Design review of a minibinder against a Lactiplantibacillus bacteriocin immunity protein

Target, the bacteriocin immunity protein: MLKNENAITLTTAIDVAYNDPAVQAVPELVQLLLKAAQALDCVADHHQVASQLNHDLATWGRAHTSGPAALDALYLATLKDSTGLAYQMPYQQA

Starting binder, 86 residues: SEAEENARKGRKAFQAAQEKIKDSDDDEDVEKHVKLIMKVIKEAKKLMSKEKFRDSVFFFRRRLKAEKPKVYEALEKELAKEKAAQ

The site lay on the target's helices, where hydrophobic Ile14, Leu33, Leu34, Ala37 and Leu40 sat alongside Tyr18 and the acidic Asp15 and Asp41. The binder's third helix covered it with Phe58 and Phe59, offered Ser56 to the tyrosine, and paired Arg62 and Arg63 with the aspartates. From its first helix, Arg11 reached target Tyr18 and Gln24.

Nothing here was measured; all structures and outcomes were computed predictions.

1. Q15R/F59L was predicted to leave the running best, the starting design, as the better binder. Binder Phe59 had touched target Ile14, Tyr18, Leu33, Leu34 and Ala37, whereas leucine reached only Tyr18 and Leu34. In the first helix, binder Arg15 lay against target Asn19 as glutamine had. Thinner hydrophobic coverage may have contributed, though the edits were not tested separately.

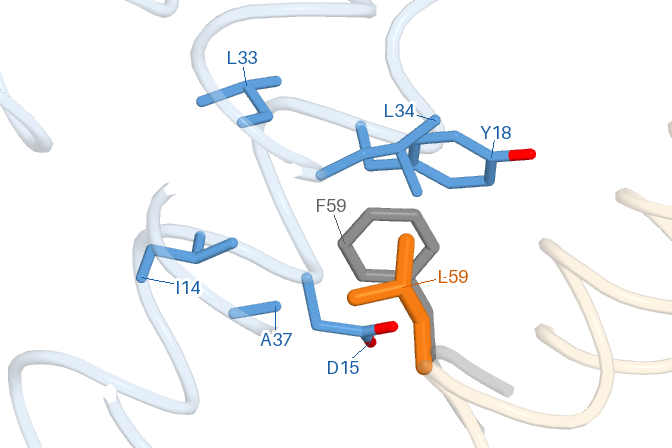
F59L beside target Ile14, Tyr18, Leu33, Leu34 and Ala37, with the old side chain gray, the new one orange and target residues blue. The close-ups each come from a single predicted structure, whose polar contacts are dashed; the text counts only contacts that most of the models share.

2. With R11S/S56H in place, modelled engagement was far worse than for the running best. Shortening binder Arg11 gave up its packing against target Tyr18 and Gln24 for a graze of Asn19. Binder His56 still hydrogen-bonded to target Tyr18 and also leaned against it, so retaining that bond was not enough. Lost reach at 11 or added bulk at 56 could have been responsible.

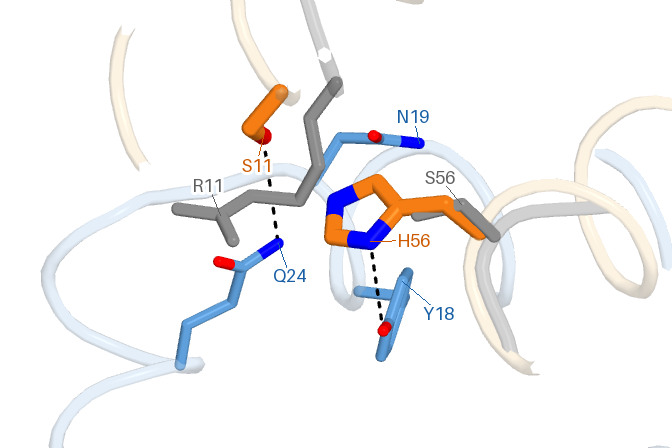
R11S/S56H with target Tyr18, Asn19 and Gln24.

3. K52M/R63K gave a design expected to bind far more weakly than the running best. It could not be placed reliably on the target, leaving its contacts unknown. Binder Lys52 had only brushed the surface, while Arg63 had formed a salt bridge with target Asp15. Lysine keeps the charge but lacks arginine's broad hydrogen-bonding group, which may have mattered there.

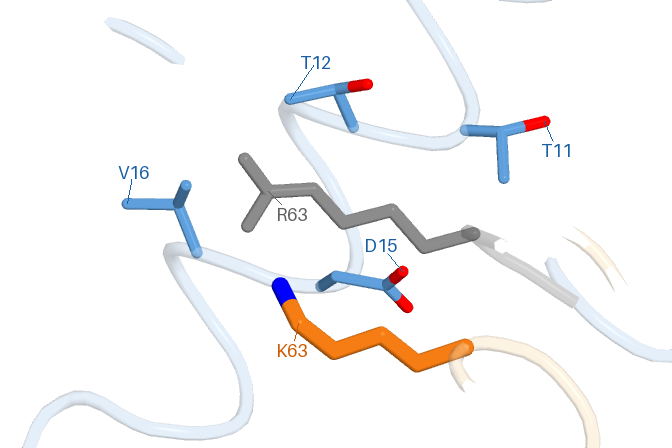
R63K with target Thr11, Thr12, Asp15 and Val16.

4. Had S49G/E67F gone ahead, the running best would have been much the better binder, by prediction. Binder position 67 traded a hydrogen bond to target Thr12 for packing against Ile8. Position 49, in a binder loop, had no lasting contact either way. The lost polar bond and a loop loosened by glycine were both possible costs.

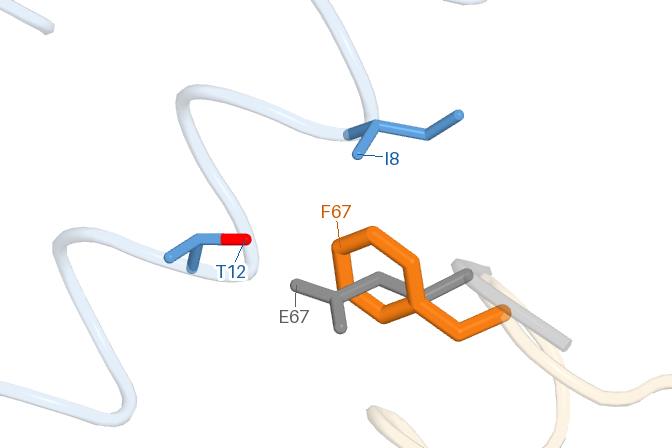
E67F with target Ile8 and Thr12.

5. With F59I/R62M, the target was predicted to be engaged better than by the running best, and both edits were carried forward. Binder Met62 gave up arginine's salt bridge to target Asp41 and hydrogen bond to the Ala37 backbone, but packed against Thr11 and Ile14 as well as Ala37 and Leu40. Binder Ile59 met target Asp15, Tyr18 and Leu34, leaving Ile14 and Ala37 to the methionine. A flexible, nonpolar chain at 62 plausibly suited this largely hydrophobic patch.

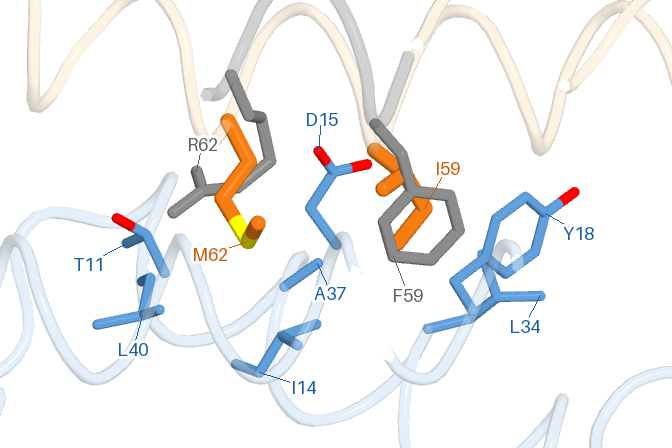
F59I/R62M with target Thr11, Ile14, Tyr18, Leu34, Ala37 and Leu40.

6. R8E/E51K was computed to bind far more weakly than the new running best, and no dependable complex emerged. Neither binder Arg8, in the first helix, nor Glu51, in the third, had been in steady touch with the target, so contacts did not explain the effect of these charge reversals.

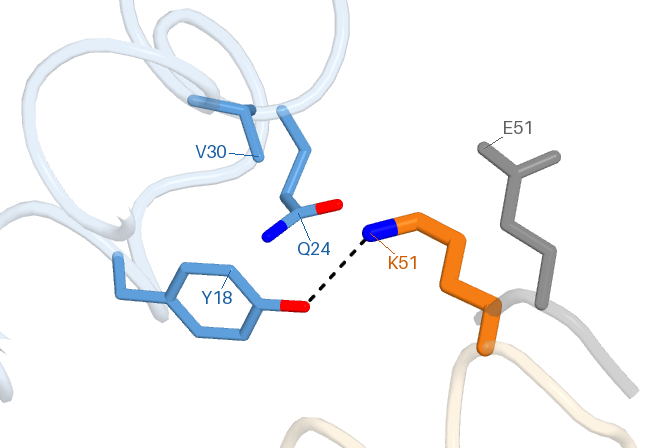
E51K with target Tyr18, Gln24 and Val30.

7. I59M/A66V was predicted to roughly match the running best and was not kept. Binder Met59 added target Ile14 and Ala37 to isoleucine's contacts, and binder Val66 reached target Thr9 as well as Thr11. Meanwhile, binder Met62 lost target Thr11, Ile14 and Ala37 and picked up Asp41. Packing seemed to have been redistributed with little net gain.

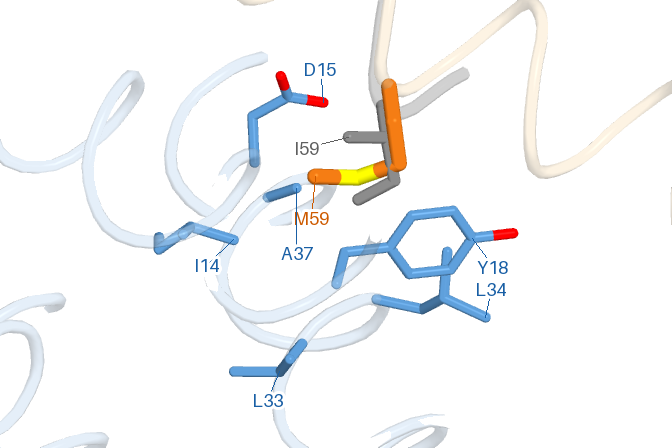
I59M with target Ile14, Asp15, Tyr18, Leu34 and Ala37.

8. With D55E/I59F in place, modelled engagement was about as good as for the running best, which stayed. Binder position 55 moved from target Leu34 to pack and hydrogen-bond with Tyr18. The restored binder Phe59 regained its broad hydrophobic footprint, while Met62 lost target Leu40. This suggested that isoleucine at 59 was not essential.

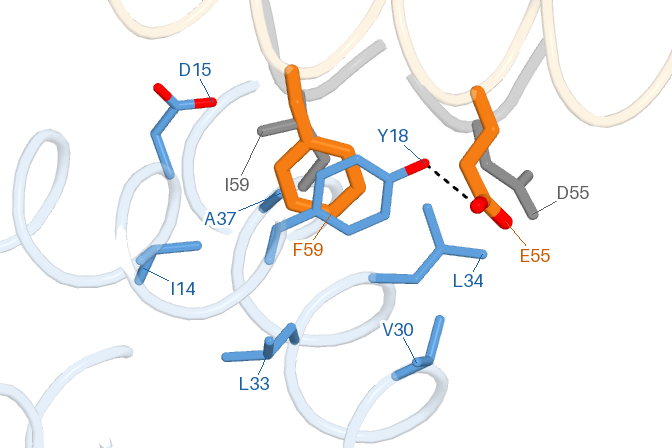
D55E/I59F with target Ile14, Tyr18, Leu33, Leu34 and Ala37.

9. Q18M/R63E yielded far weaker predicted binding than the running best, with no trustworthy placement on the target. In the first helix, binder Gln18 had only grazed target Asp15, the salt-bridge partner of binder Arg63. Glutamate at 63 would have set one acid against another, making repulsion a likely contributor.

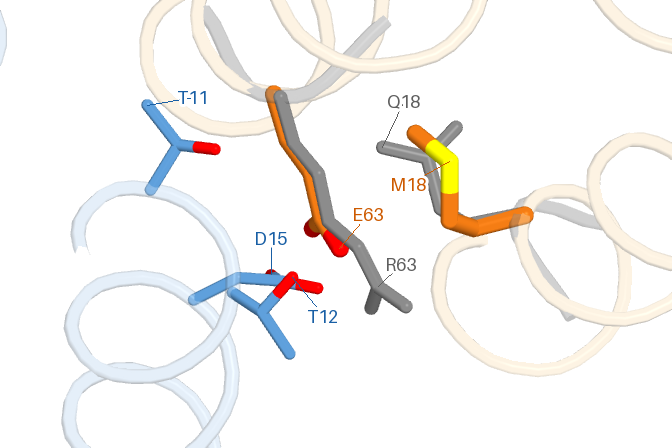
Q18M/R63E, laid onto the earlier design's pose, with target Thr11, Thr12 and Asp15.

10. R11V/M62W left the running best as much the better binder in the prediction. Binder Trp62 kept methionine's partners, added target Asp41 and hydrogen-bonded to the Ala37 backbone. However, binder Val11 no longer reached target Gln24, and binder Ala66 lost target Thr11. Either the large ring was awkward to accommodate or its gains may have been outweighed by shortening position 11.

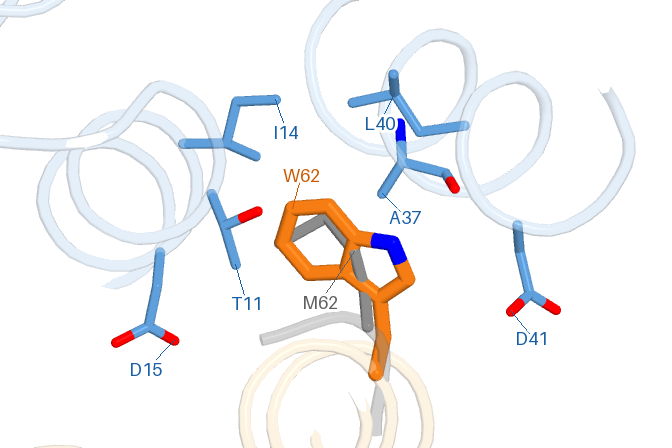
M62W with target Thr11, Ile14, Ala37, Leu40 and Asp41.

11. With F58N/I59R, the target was expected to be engaged far worse than by the running best, and the bound arrangement was uncertain. Binder Phe58 had covered target Ala37, Gln38 and Asp41, and binder Ile59 had rested on target Asp15, Tyr18 and Leu34. Making both polar probably removed central hydrophobic packing and risked burying a charge.

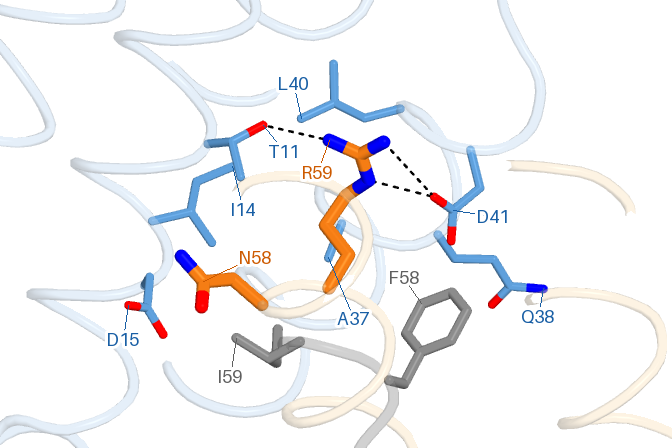
F58N/I59R with target Ile14, Asp15, Ala37, Gln38 and Asp41.

12. S56N/M62H was modelled as binding far more weakly than the running best. Binder His62 gained a hydrogen bond to target Asp41 but lost Ile14. Binder Asn56 still bonded to target Tyr18, though without the backbone hydrogen bond seen with serine. Either loss could have mattered.

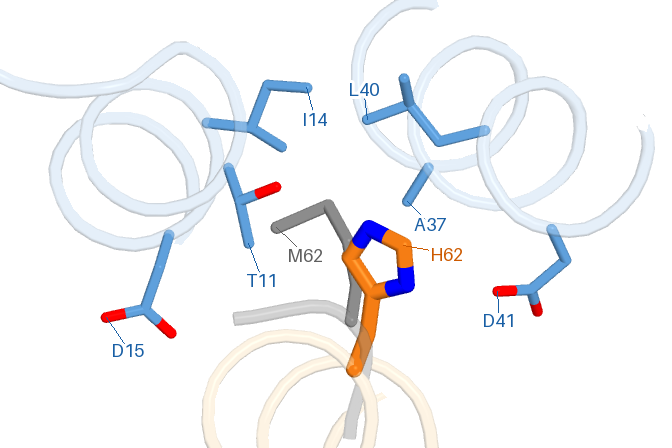
M62H with target Thr11, Ile14, Ala37, Leu40 and Asp41.

13. Had R11A/M62S been adopted, predicted binding would have fallen far below the running best. Binder Ser62 merely skimmed target Thr11 and Ala37, leaving Ile14 and Leu40 behind. Binder Ala11 lost target Gln24 and scarcely reached Asn19. Both side chains appeared too short to span the gap.

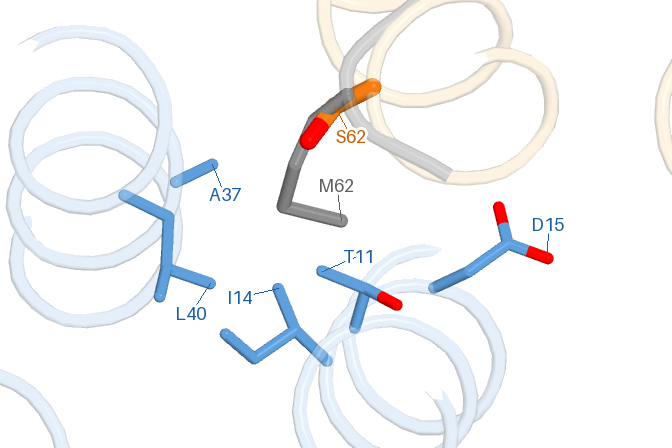
M62S with target Thr11, Ile14, Ala37 and Leu40.

14. With S56T/A66I in place, computed engagement was far worse than for the running best, and no reliable docking resulted. Binder Ser56 and Ala66 had been small residues next to target Tyr18 and Thr11, respectively. Branched replacements may have crowded the interface, although valine at 66 had been tolerated in trial 7.

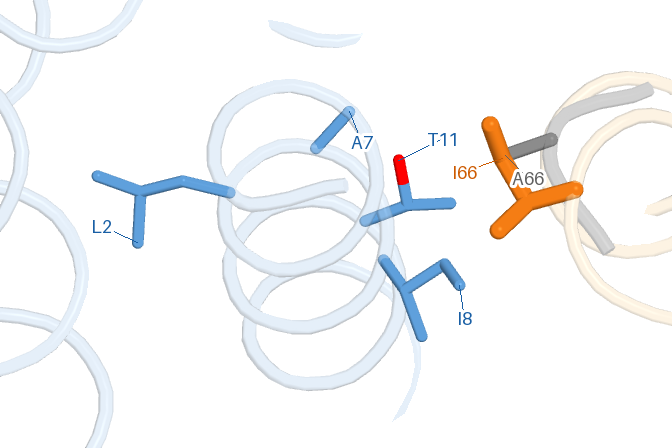
A66I with target Leu2, Ala7, Ile8 and Thr11.

15. K52E/F58I was predicted to bind more strongly than the running best, and both edits were carried forward. Binder Ile58 kept target Gln38 and exchanged Ala37 and Asp41 for Leu34, while binder Arg61 gained a salt bridge to target Asp41. Removing the ring may have opened that acid to a charged partner. Binder Glu52 only brushed target Tyr18, but an effect of its charge could not be excluded. Binder Lys68 also came near the like-charged target Lys3.

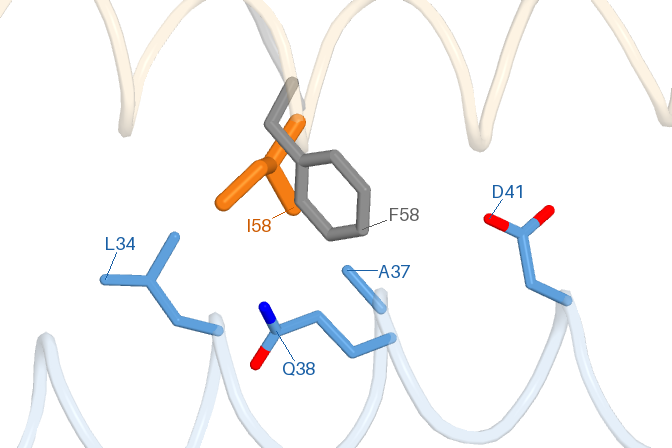
F58I with target Leu34, Ala37, Gln38 and Asp41.

16. N6K/E51K was expected to about match the new running best and was not adopted. Binder position 6, in the first helix, still had no steady contact, and Lys51 made only a glancing one with target Gln31. Tolerance of E51K here cast suspicion on R8E in trial 6, although the surrounding sequence differed.

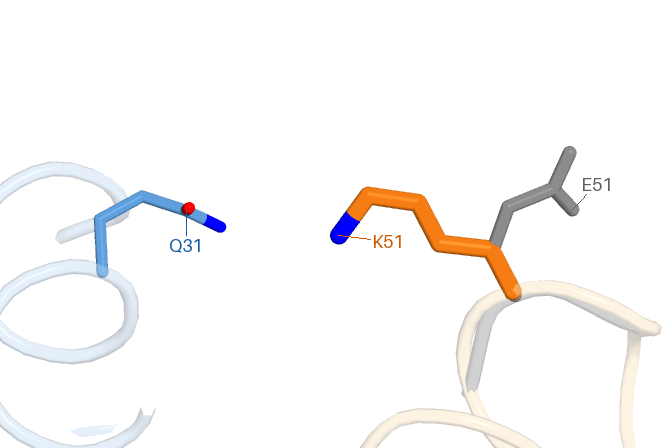
E51K with target Gln31.

17. With R8E/S56N, predicted engagement was far worse than for the running best. Binder Asn56 again lacked the backbone hydrogen bond to target Tyr18, and binder Arg11 lost its hold on target Tyr18 and Gln24. Binder Glu8 made no stable target contact, but might have distracted the nearby Arg11. Both edits had appeared in earlier losing pairs, so neither could be singled out.

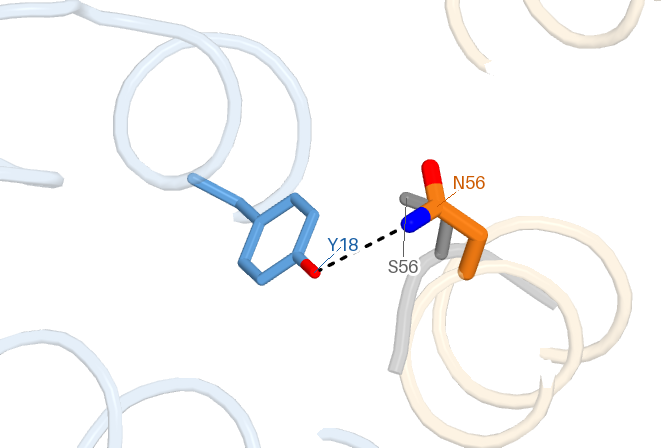
S56N with target Tyr18.

18. M62F/A66H was computed to bind far more weakly than the running best and could not be positioned with confidence. Binder Met62 had fitted among target Thr11, Ile14, Ala37 and Leu40, and binder Ala66 had also touched that threonine. Rigid rings on successive helical turns may have been too bulky for this space.

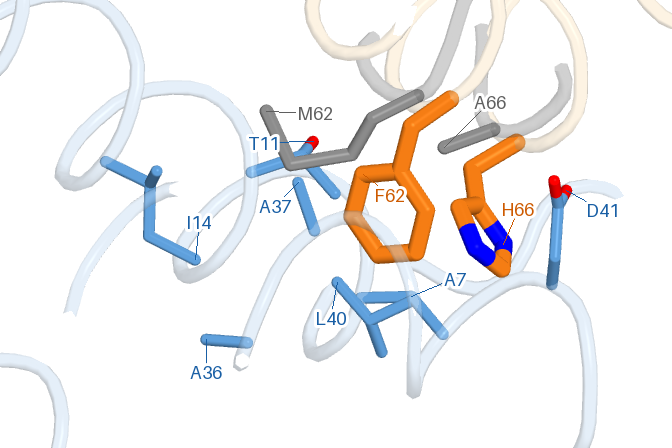
M62F/A66H, laid onto the earlier design's pose, with target Thr11, Ile14, Ala37 and Leu40.

The best design overall came from trial 15 and carried K52E/F58I/F59I/R62M. It was predicted to bind far better than the start, with a confidently modelled interface.

Final binder: SEAEENARKGRKAFQAAQEKIKDSDDDEDVEKHVKLIMKVIKEAKKLMSKEEFRDSVIIFRMRLKAEKPKVYEALEKELAKEKAAQ

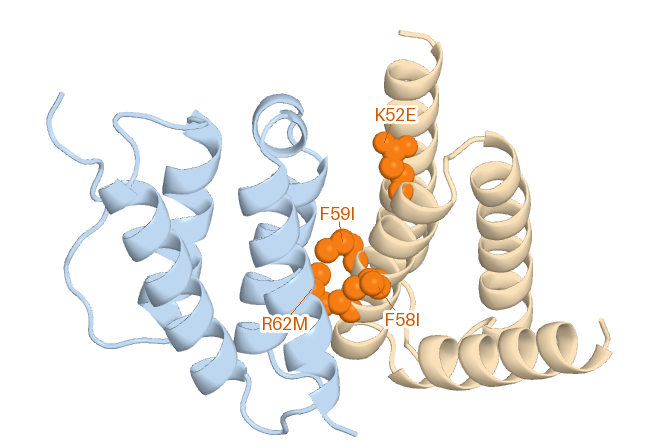
The whole final complex, with the target pale blue, the binder pale orange and side chains that differ from the start as orange spheres.

The predictions favored a binder helix with a moderately sized hydrophobic center. That meant methionine at 62 against target Thr11, Ile14, Ala37 and Leu40, isoleucine at 58 against target Leu34 and Gln38, and a hydrophobic residue at 59 against target Tyr18 and Leu34. Isoleucine, methionine and phenylalanine all served at 59, whereas leucine appeared only in a losing pair.

Around that center, the favored designs kept specific polar partners: a small serine at 56 for target Tyr18, a long arginine at 11 for target Tyr18 and Gln24, and arginine at 63 for target Asp15. In the final model, binder Arg61 and Lys65 paired with target Asp41. Binder position 66, beside target Thr11, did best as alanine or valine.

The predictions disfavored designs with rings or serine at binder position 62, polar residues at both 58 and 59, larger residues at 56, shorter ones at 11, isoleucine or histidine at 66, a replacement for Arg63, or glutamate at 8, as well as S49G/E67F. Because every trial changed two residues, each single-position preference remains an inference.